Q: The target is subunit D of a bacterial 1,2-phenylacetyl-CoA epoxidase.

Target sequence: MNTVEDVRDALREVLDPEYPISLVDLGLIRGIEVKGSKAEIKLTYTCMGCPAMDMIQDDVRDRILEMDGIDEVDIEVVWETWSRKDITPLGKKRLKEVGVV

Starting minibinder sequence: SELKRMIYTFAEFLYEAMLRKVRYYGGEEDRRRLEELARRYELLASLRESDPSDREVLRRFDEFLRVFEILRRKFGSESFNRYFEWQKNRIYQ

Folding the sequences together gives this model.
Amino acid sequence: MNTVEDVRDALREVLDPEYPISLVDLGLIRGIEVKGSKAEIKLTYTCMGCPAMDMIQDDVRDRILEMDGIDEVDIEVVWETWSRKDITPLGKKRLKEVGVV
Amino acid sequence: SELKRMIYTFAEFLYEAMLRKVRYYGGEEDRRRLEELARRYELLASLRESDPSDREVLRRFDEFLRVFEILRRKFGSESFNRYFEWQKNRIYQ
Repeated sequence: MNTVEDVRDALREVLDPEYPISLVDLGLIRGIEVKGSKAEIKLTYTCMGCPAMDMIQDDVRDRILEMDGIDEVDIEVVWETWSRKDITPLGKKRLKEVGVV
Repeated sequence: SELKRMIYTFAEFLYEAMLRKVRYYGGEEDRRRLEELARRYELLASLRESDPSDREVLRRFDEFLRVFEILRRKFGSESFNRYFEWQKNRIYQ
């Protein structure tokens, strides 16, 4: 049985194209639920009208469907505003290490 | 400059995205091409320490993209390719 944390760990492998760290460390994952073999993800984005939204959703779906025991993924884009303050301390460290910020 | 930062960010994302796709779906030939991509990425990334001109960064990025395009044609999804072209236009326009 997959847990919320198993899904969150998988999402640490999905990167944002503008800030090349995981969606988790960027603070874009706003909710995770697991109901048997179904994962439900609430996702926000770094900027309004970002053309990468379709790509990011596809990447999330692809990664989660690779998990053993998951056969369905729902992604809800939510209205929650993102700012740089949502980046985790680990995310900030990794951005410094790669020289992006 | 803003252009150089866009290039470094884009190249990092492209490399990391392709690394994952080749690791999961790639064969031996794809892995060899990924190694060449990594070398070209490293050459581009190393320029950050030398205060390069925009032209120098663009030249290394062009070299990176020549190998990247081979992998993109094989592993790129429709949504990935739309994003790739959009961002490339911002850099070369």

A: All structures and binding effects discussed here are inferred by computation rather than observed in experiments.

Q: What does the binder mutation Tyr8Arg do?

A: It is predicted to be harmless but no real help, so the parent sequence, the best design so far, stays the same. Tyr8, on helix 1, has no consistent contact with the target, and arginine only grazes target Val98 and Gly99. Salt bridges appear elsewhere, from binder Lys21 to target Asp62 and from binder Arg23 to target Glu13, without a net benefit.

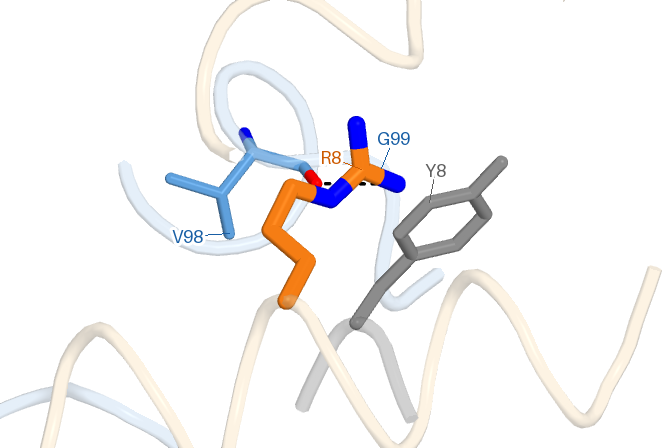
Tyr8Arg beside target Val98 and Gly99, with the old side chain gray, the new one orange and target residues blue. Only one of the repeated predictions is pictured each time, with dashes for its possible hydrogen bonds; some don't hold up in repeat predictions, and the text doesn't count them.

Q: What about Phe13Gly, on the same helix?

A: The variant is predicted to bind much worse and is dropped. Phe13 rests against the target's loop residues Leu15, Asp16 and Pro17, and against its helical Met55. With glycine, the model cannot place the binder reliably. Removing the ring probably leaves a cavity, and glycine may also loosen the helix.

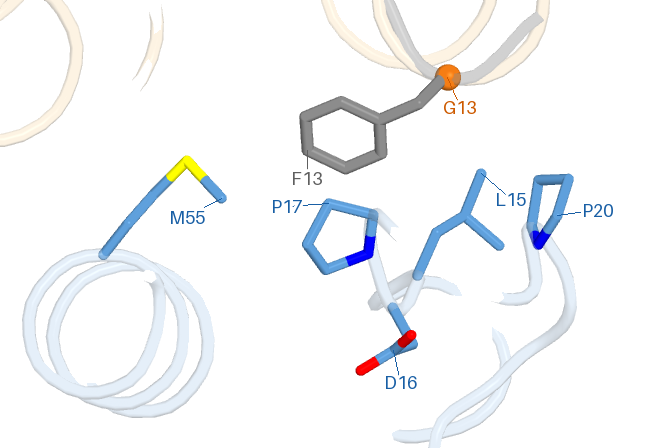
Phe13Gly, overlaid on the parent's pose, with target Leu15, Asp16, Pro17, Pro20 and Met55.

Q: How does Phe80Val fare?

A: It is predicted to be very harmful and is not kept. Phe80, on helix 4, lies against target Met55, a favorable pairing of aromatic ring and methionine. The valine variant has no dependable bound arrangement. Valine may be too short to cover Met55, and its branched shape suits helices less well.

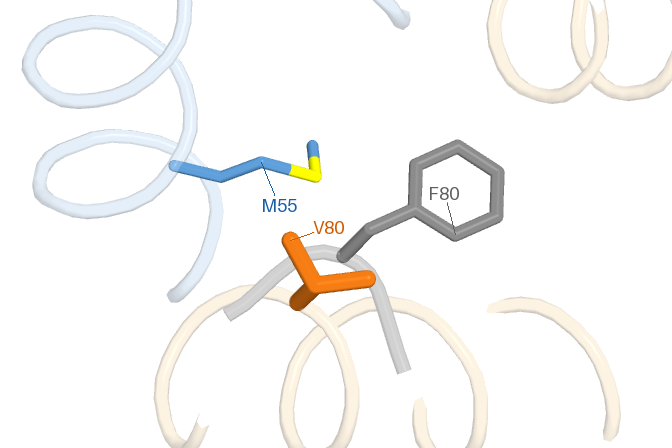
Phe80Val next to target Met55.

Q: And Tyr83Val?

A: By the model, this design is far less likely to bind, so the parent sequence stands. Tyr83 reaches from helix 4 to target Pro17, Ala52 and Met55. With valine the binder's placement becomes uncertain, plausibly because a small side chain cannot span that nonpolar patch.

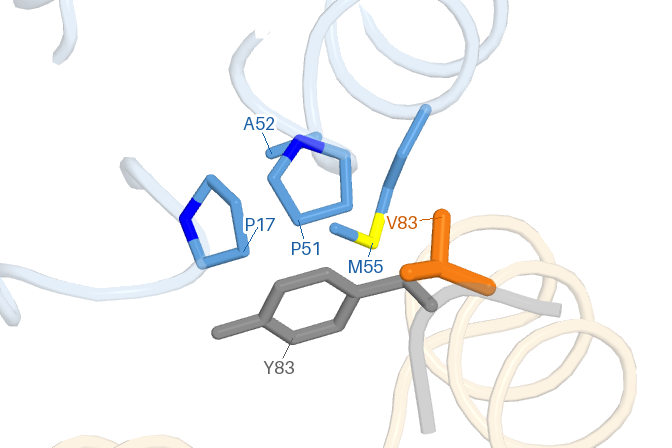
Tyr83Val among target Pro17, Pro51, Ala52 and Met55.

Q: The next step is Ser79Tyr. What happens?

A: Predicted binding is much weaker, and the mutation is discarded. Ser79, also on helix 4, sits against target Asp54 and Met55 and hydrogen bonds to target Asp58. Tyrosine yields no trustworthy complex. It retains a hydroxyl, but at the end of a large ring that probably crowds the target helix.

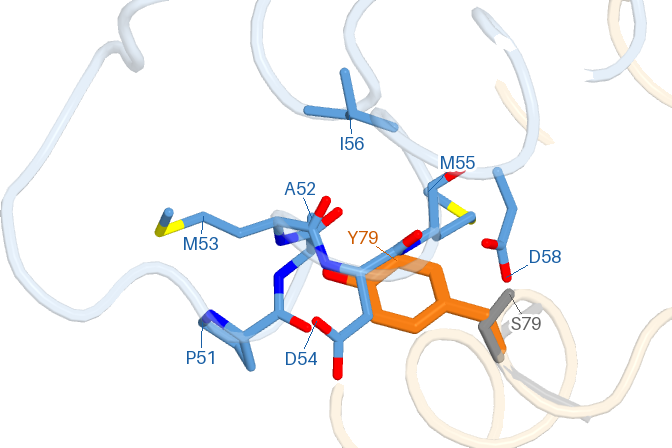
Ser79Tyr, overlaid on the parent's pose, with target residues including Asp54, Met55 and Asp58.

Q: What does Tyr83Asn give?

A: A design predicted to bind far worse, so Tyr83 stays. No convincing arrangement replaces the ring's contacts with target Pro17, Ala52 and Met55. Since nonpolar valine and polar asparagine both do badly, the likely requirement is tyrosine's size and flat surface.

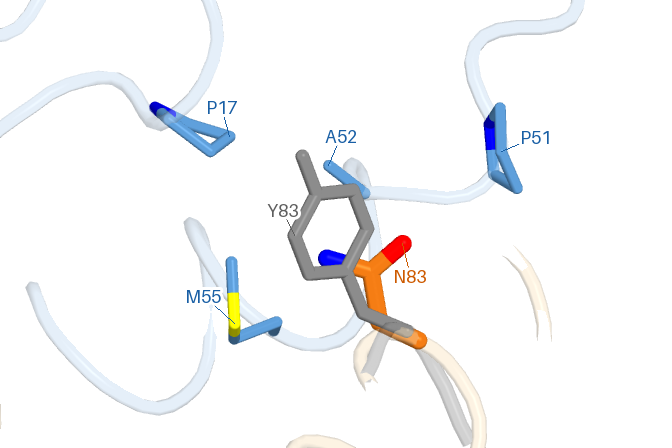
Tyr83Asn, overlaid on the parent's pose, with target Pro17, Pro51, Ala52 and Met55.

Q: How about Ser79His?

A: The model finds it very harmful, and serine is retained. Histidine can form hydrogen bonds, yet the variant has no reliable fit in which to judge a bond to target Asp58. Together with the tyrosine result, this suggests that there is little room beside target Asp54 and Met55, although losing serine's hydrogen bond could also matter.

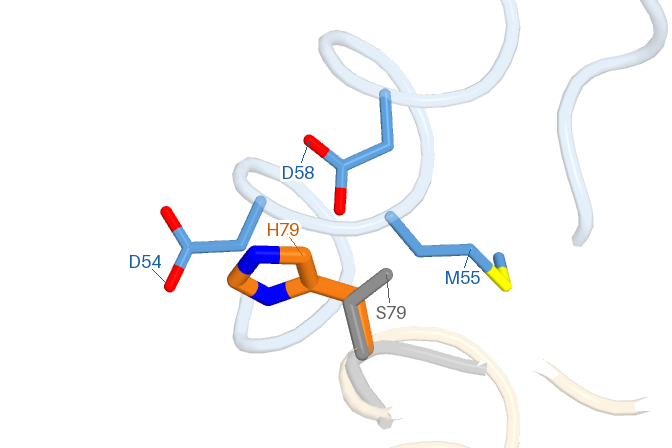
Ser79His, overlaid on the parent's pose, with target Asp54, Met55 and Asp58.

Q: What is the effect of Phe13Met?

A: The variant is predicted to bind much more weakly and is set aside. Methionine is hydrophobic and fairly large, but the binder no longer has a well-defined position. A flexible chain may be a poor substitute for a rigid ring between target Leu15, Pro17 and Met55.

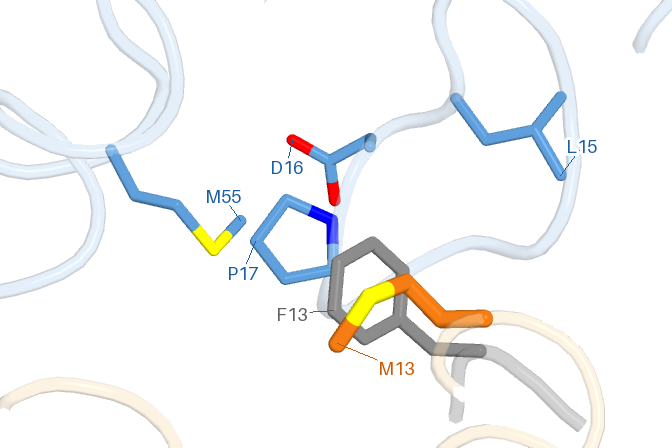
Phe13Met with target Leu15, Asp16, Pro17 and Met55.

Q: And Phe13Leu?

A: Binding is far less likely, by the model, and Phe13 remains. Leucine favors helices, yet its complex is as uncertain as the others, so helix stability alone is an unlikely explanation. Glycine, methionine and leucine together suggest that this part of the target needs the ring's shape as well as its hydrophobicity.

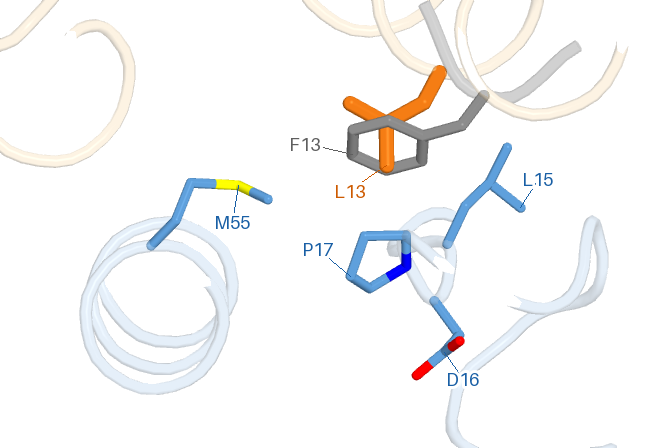
Phe13Leu with target Leu15, Asp16, Pro17 and Met55.

Q: What does Arg33Ala do on helix 2?

A: It is predicted to be neutral and is not carried forward. Neither side chain has a lasting contact with the target, which probably explains the tolerance. Elsewhere, binder Lys21 gains a salt bridge to target Asp62 and binder Tyr83 a hydrogen bond to target Glu18, with no overall gain.

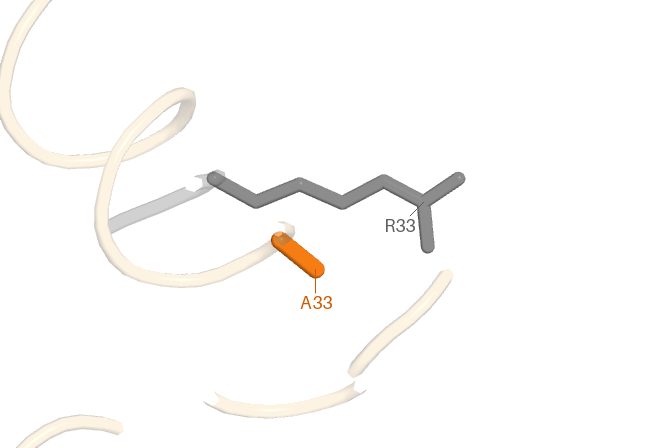
Arg33Ala, with no target residue near enough to draw.

Q: How does Tyr24Arg turn out?

A: It is predicted to be helpful, and this variant becomes the parent sequence. Tyr24, on helix 1, leans against target Glu66. Arginine keeps that contact and adds a salt bridge to the same glutamate. It also comes near the positive charge of target Arg63, but the attraction appears to outweigh the repulsion.

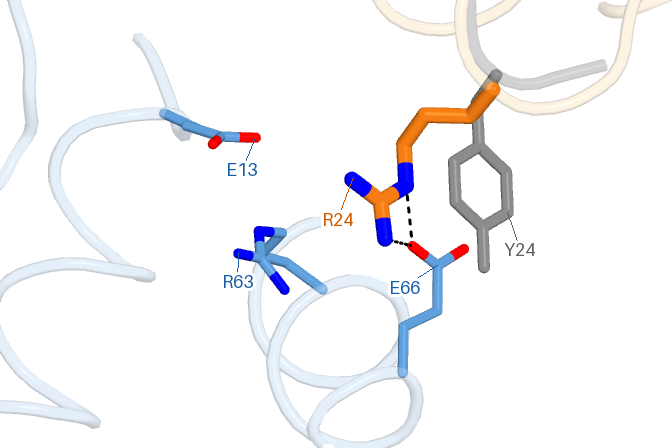
Tyr24Arg with target Glu13, Arg63 and Glu66.

Q: With Arg24 in place, what about Trp86Phe?

A: Predicted binding is essentially unchanged, so tryptophan stays. Either ring lies against target Pro51 from helix 4, which suggests that the smaller aromatic face is enough. A salt bridge also forms between binder Glu16 and target Arg94 without tipping the balance.

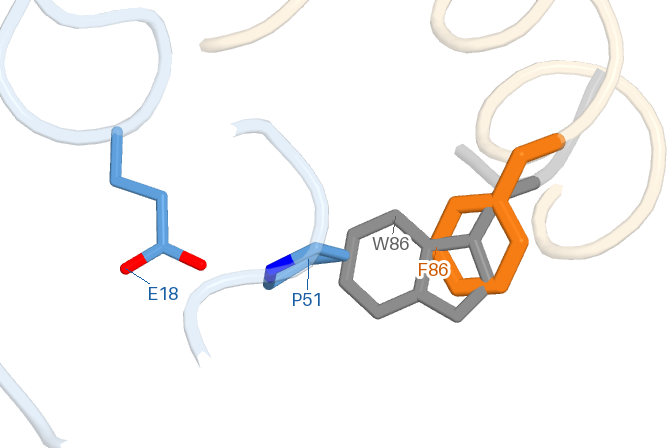
Trp86Phe with target Glu18 and Pro51.

Q: What comes of Glu12Tyr?

A: This design is predicted to bind much more tightly, and Tyr12 joins Arg24 in the parent sequence. From helix 1, both glutamate and tyrosine touch target Pro20 and Val98, so the partners alone do not explain the gain. Those partners are nonpolar, however, and a ring probably covers them better while avoiding the cost of partly burying a charge.

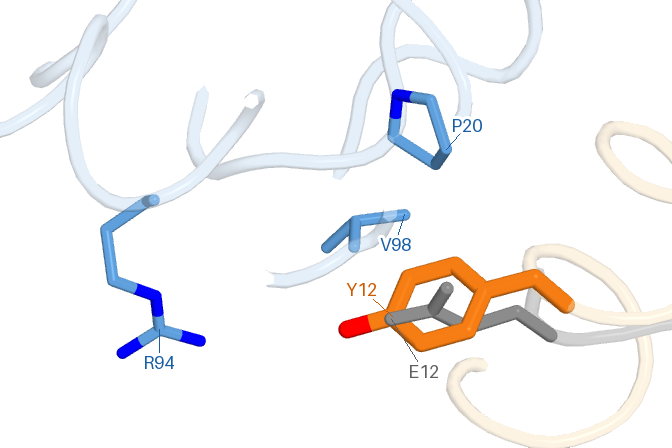
Glu12Tyr with target Pro20, Arg94 and Val98.

Q: The next step is Ala17Arg. What is its effect?

A: The variant is predicted to bind better and becomes the parent sequence. Ala17, on helix 1, only brushes target Leu15, whereas arginine reaches target Asp59 and forms a salt bridge. Binder Lys21 also pairs with Asp59, while binder Glu16 loses its contact with target Leu15. The new charge pairing is the likely source of the benefit.

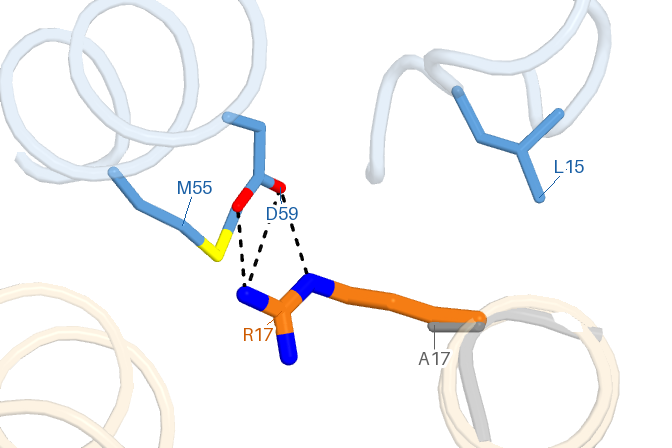
Ala17Arg with target Leu15, Met55 and Asp59.

Q: What about Tyr8Ile?

A: It makes little predicted difference and is not adopted. In the current parent sequence, Tyr8 just skims target Val100, and isoleucine makes no persistent contact. As with arginine earlier, the position seems too peripheral to matter much.

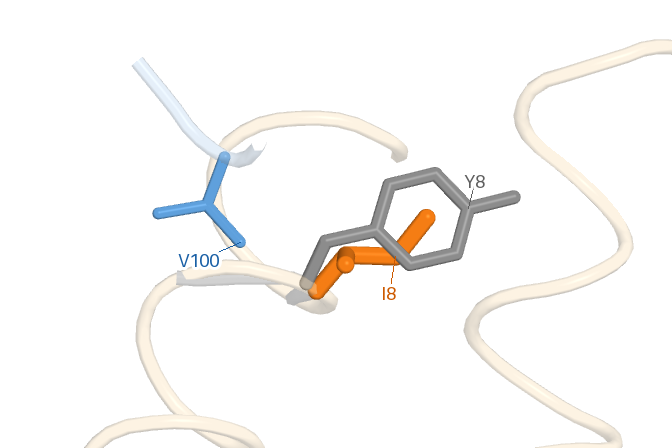
Tyr8Ile near target Val100.

Q: And Thr9Ile, next to it on helix 1?

A: The mutation is predicted to be harmless, with no clear gain, so threonine is kept. Both side chains touch target Pro20 and Val100, but isoleucine cannot make threonine's hydrogen bond to the Val100 backbone. Binder Arg5 picks up a hydrogen bond to that backbone, which may compensate.

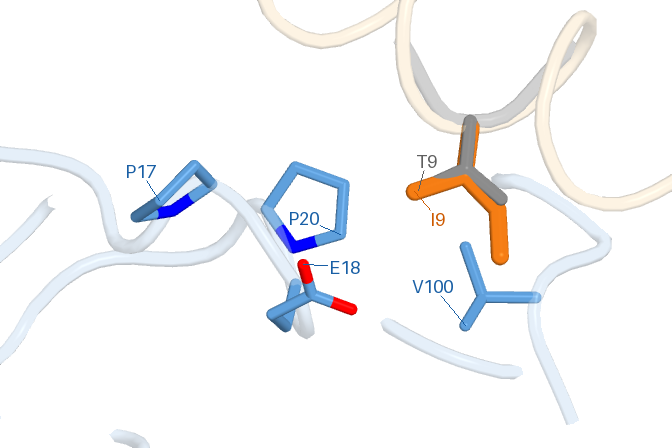
Thr9Ile with target Pro17, Glu18, Pro20 and Val100.

Q: Which design is best overall?

A: The one combining Tyr24Arg, Glu12Tyr and Ala17Arg. It is predicted to bind far better than the starting design, and its interface is modelled with confidence.

Final sequence: SELKRMIYTFAYFLYERMLRKVRRYGGEEDRRRLEELARRYELLASLRESDPSDREVLRRFDEFLRVFEILRRKFGSESFNRYFEWQKNRIYQ

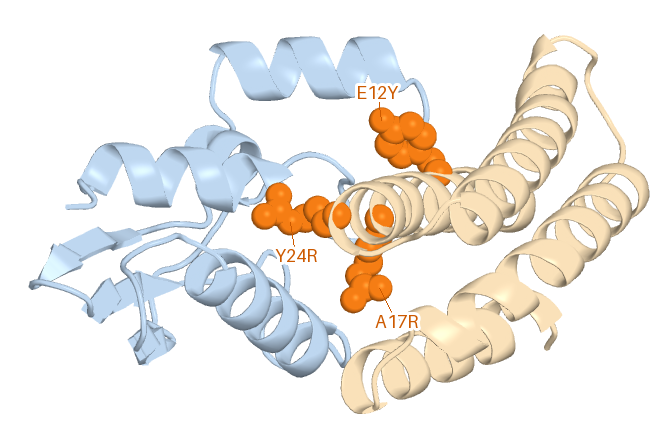
The whole final complex, with the target pale blue, the binder pale orange and the side chains changed from the start as orange spheres.

Q: What does this target want from a binder?

A: The predictions favor an aromatic core on helices 1 and 4. Binder Phe13, Phe80 and Tyr83 surround target Met55, with Phe13 and Tyr83 also covering target Pro17. Beside them, binder position 79 suits a small serine that hydrogen bonds to target Asp58. Tyrosine at binder position 12, against target Pro20 and Val98, brings the largest predicted gain.

Around that core, the predictions favor positive side chains facing the target's acidic residues. In the final model, binder Arg17 and Lys21 pair with target Asp59, binder Arg24 with target Glu13 and Glu66, and binder Arg82 with target Asp54. Binder positions 8, 9, 33 and 86 tolerate the substitutions tried, without benefit. The changes to avoid, by the model, are replacing the rings at binder positions 13, 80 or 83 with smaller or nonaromatic side chains, and putting a bulky residue at position 79.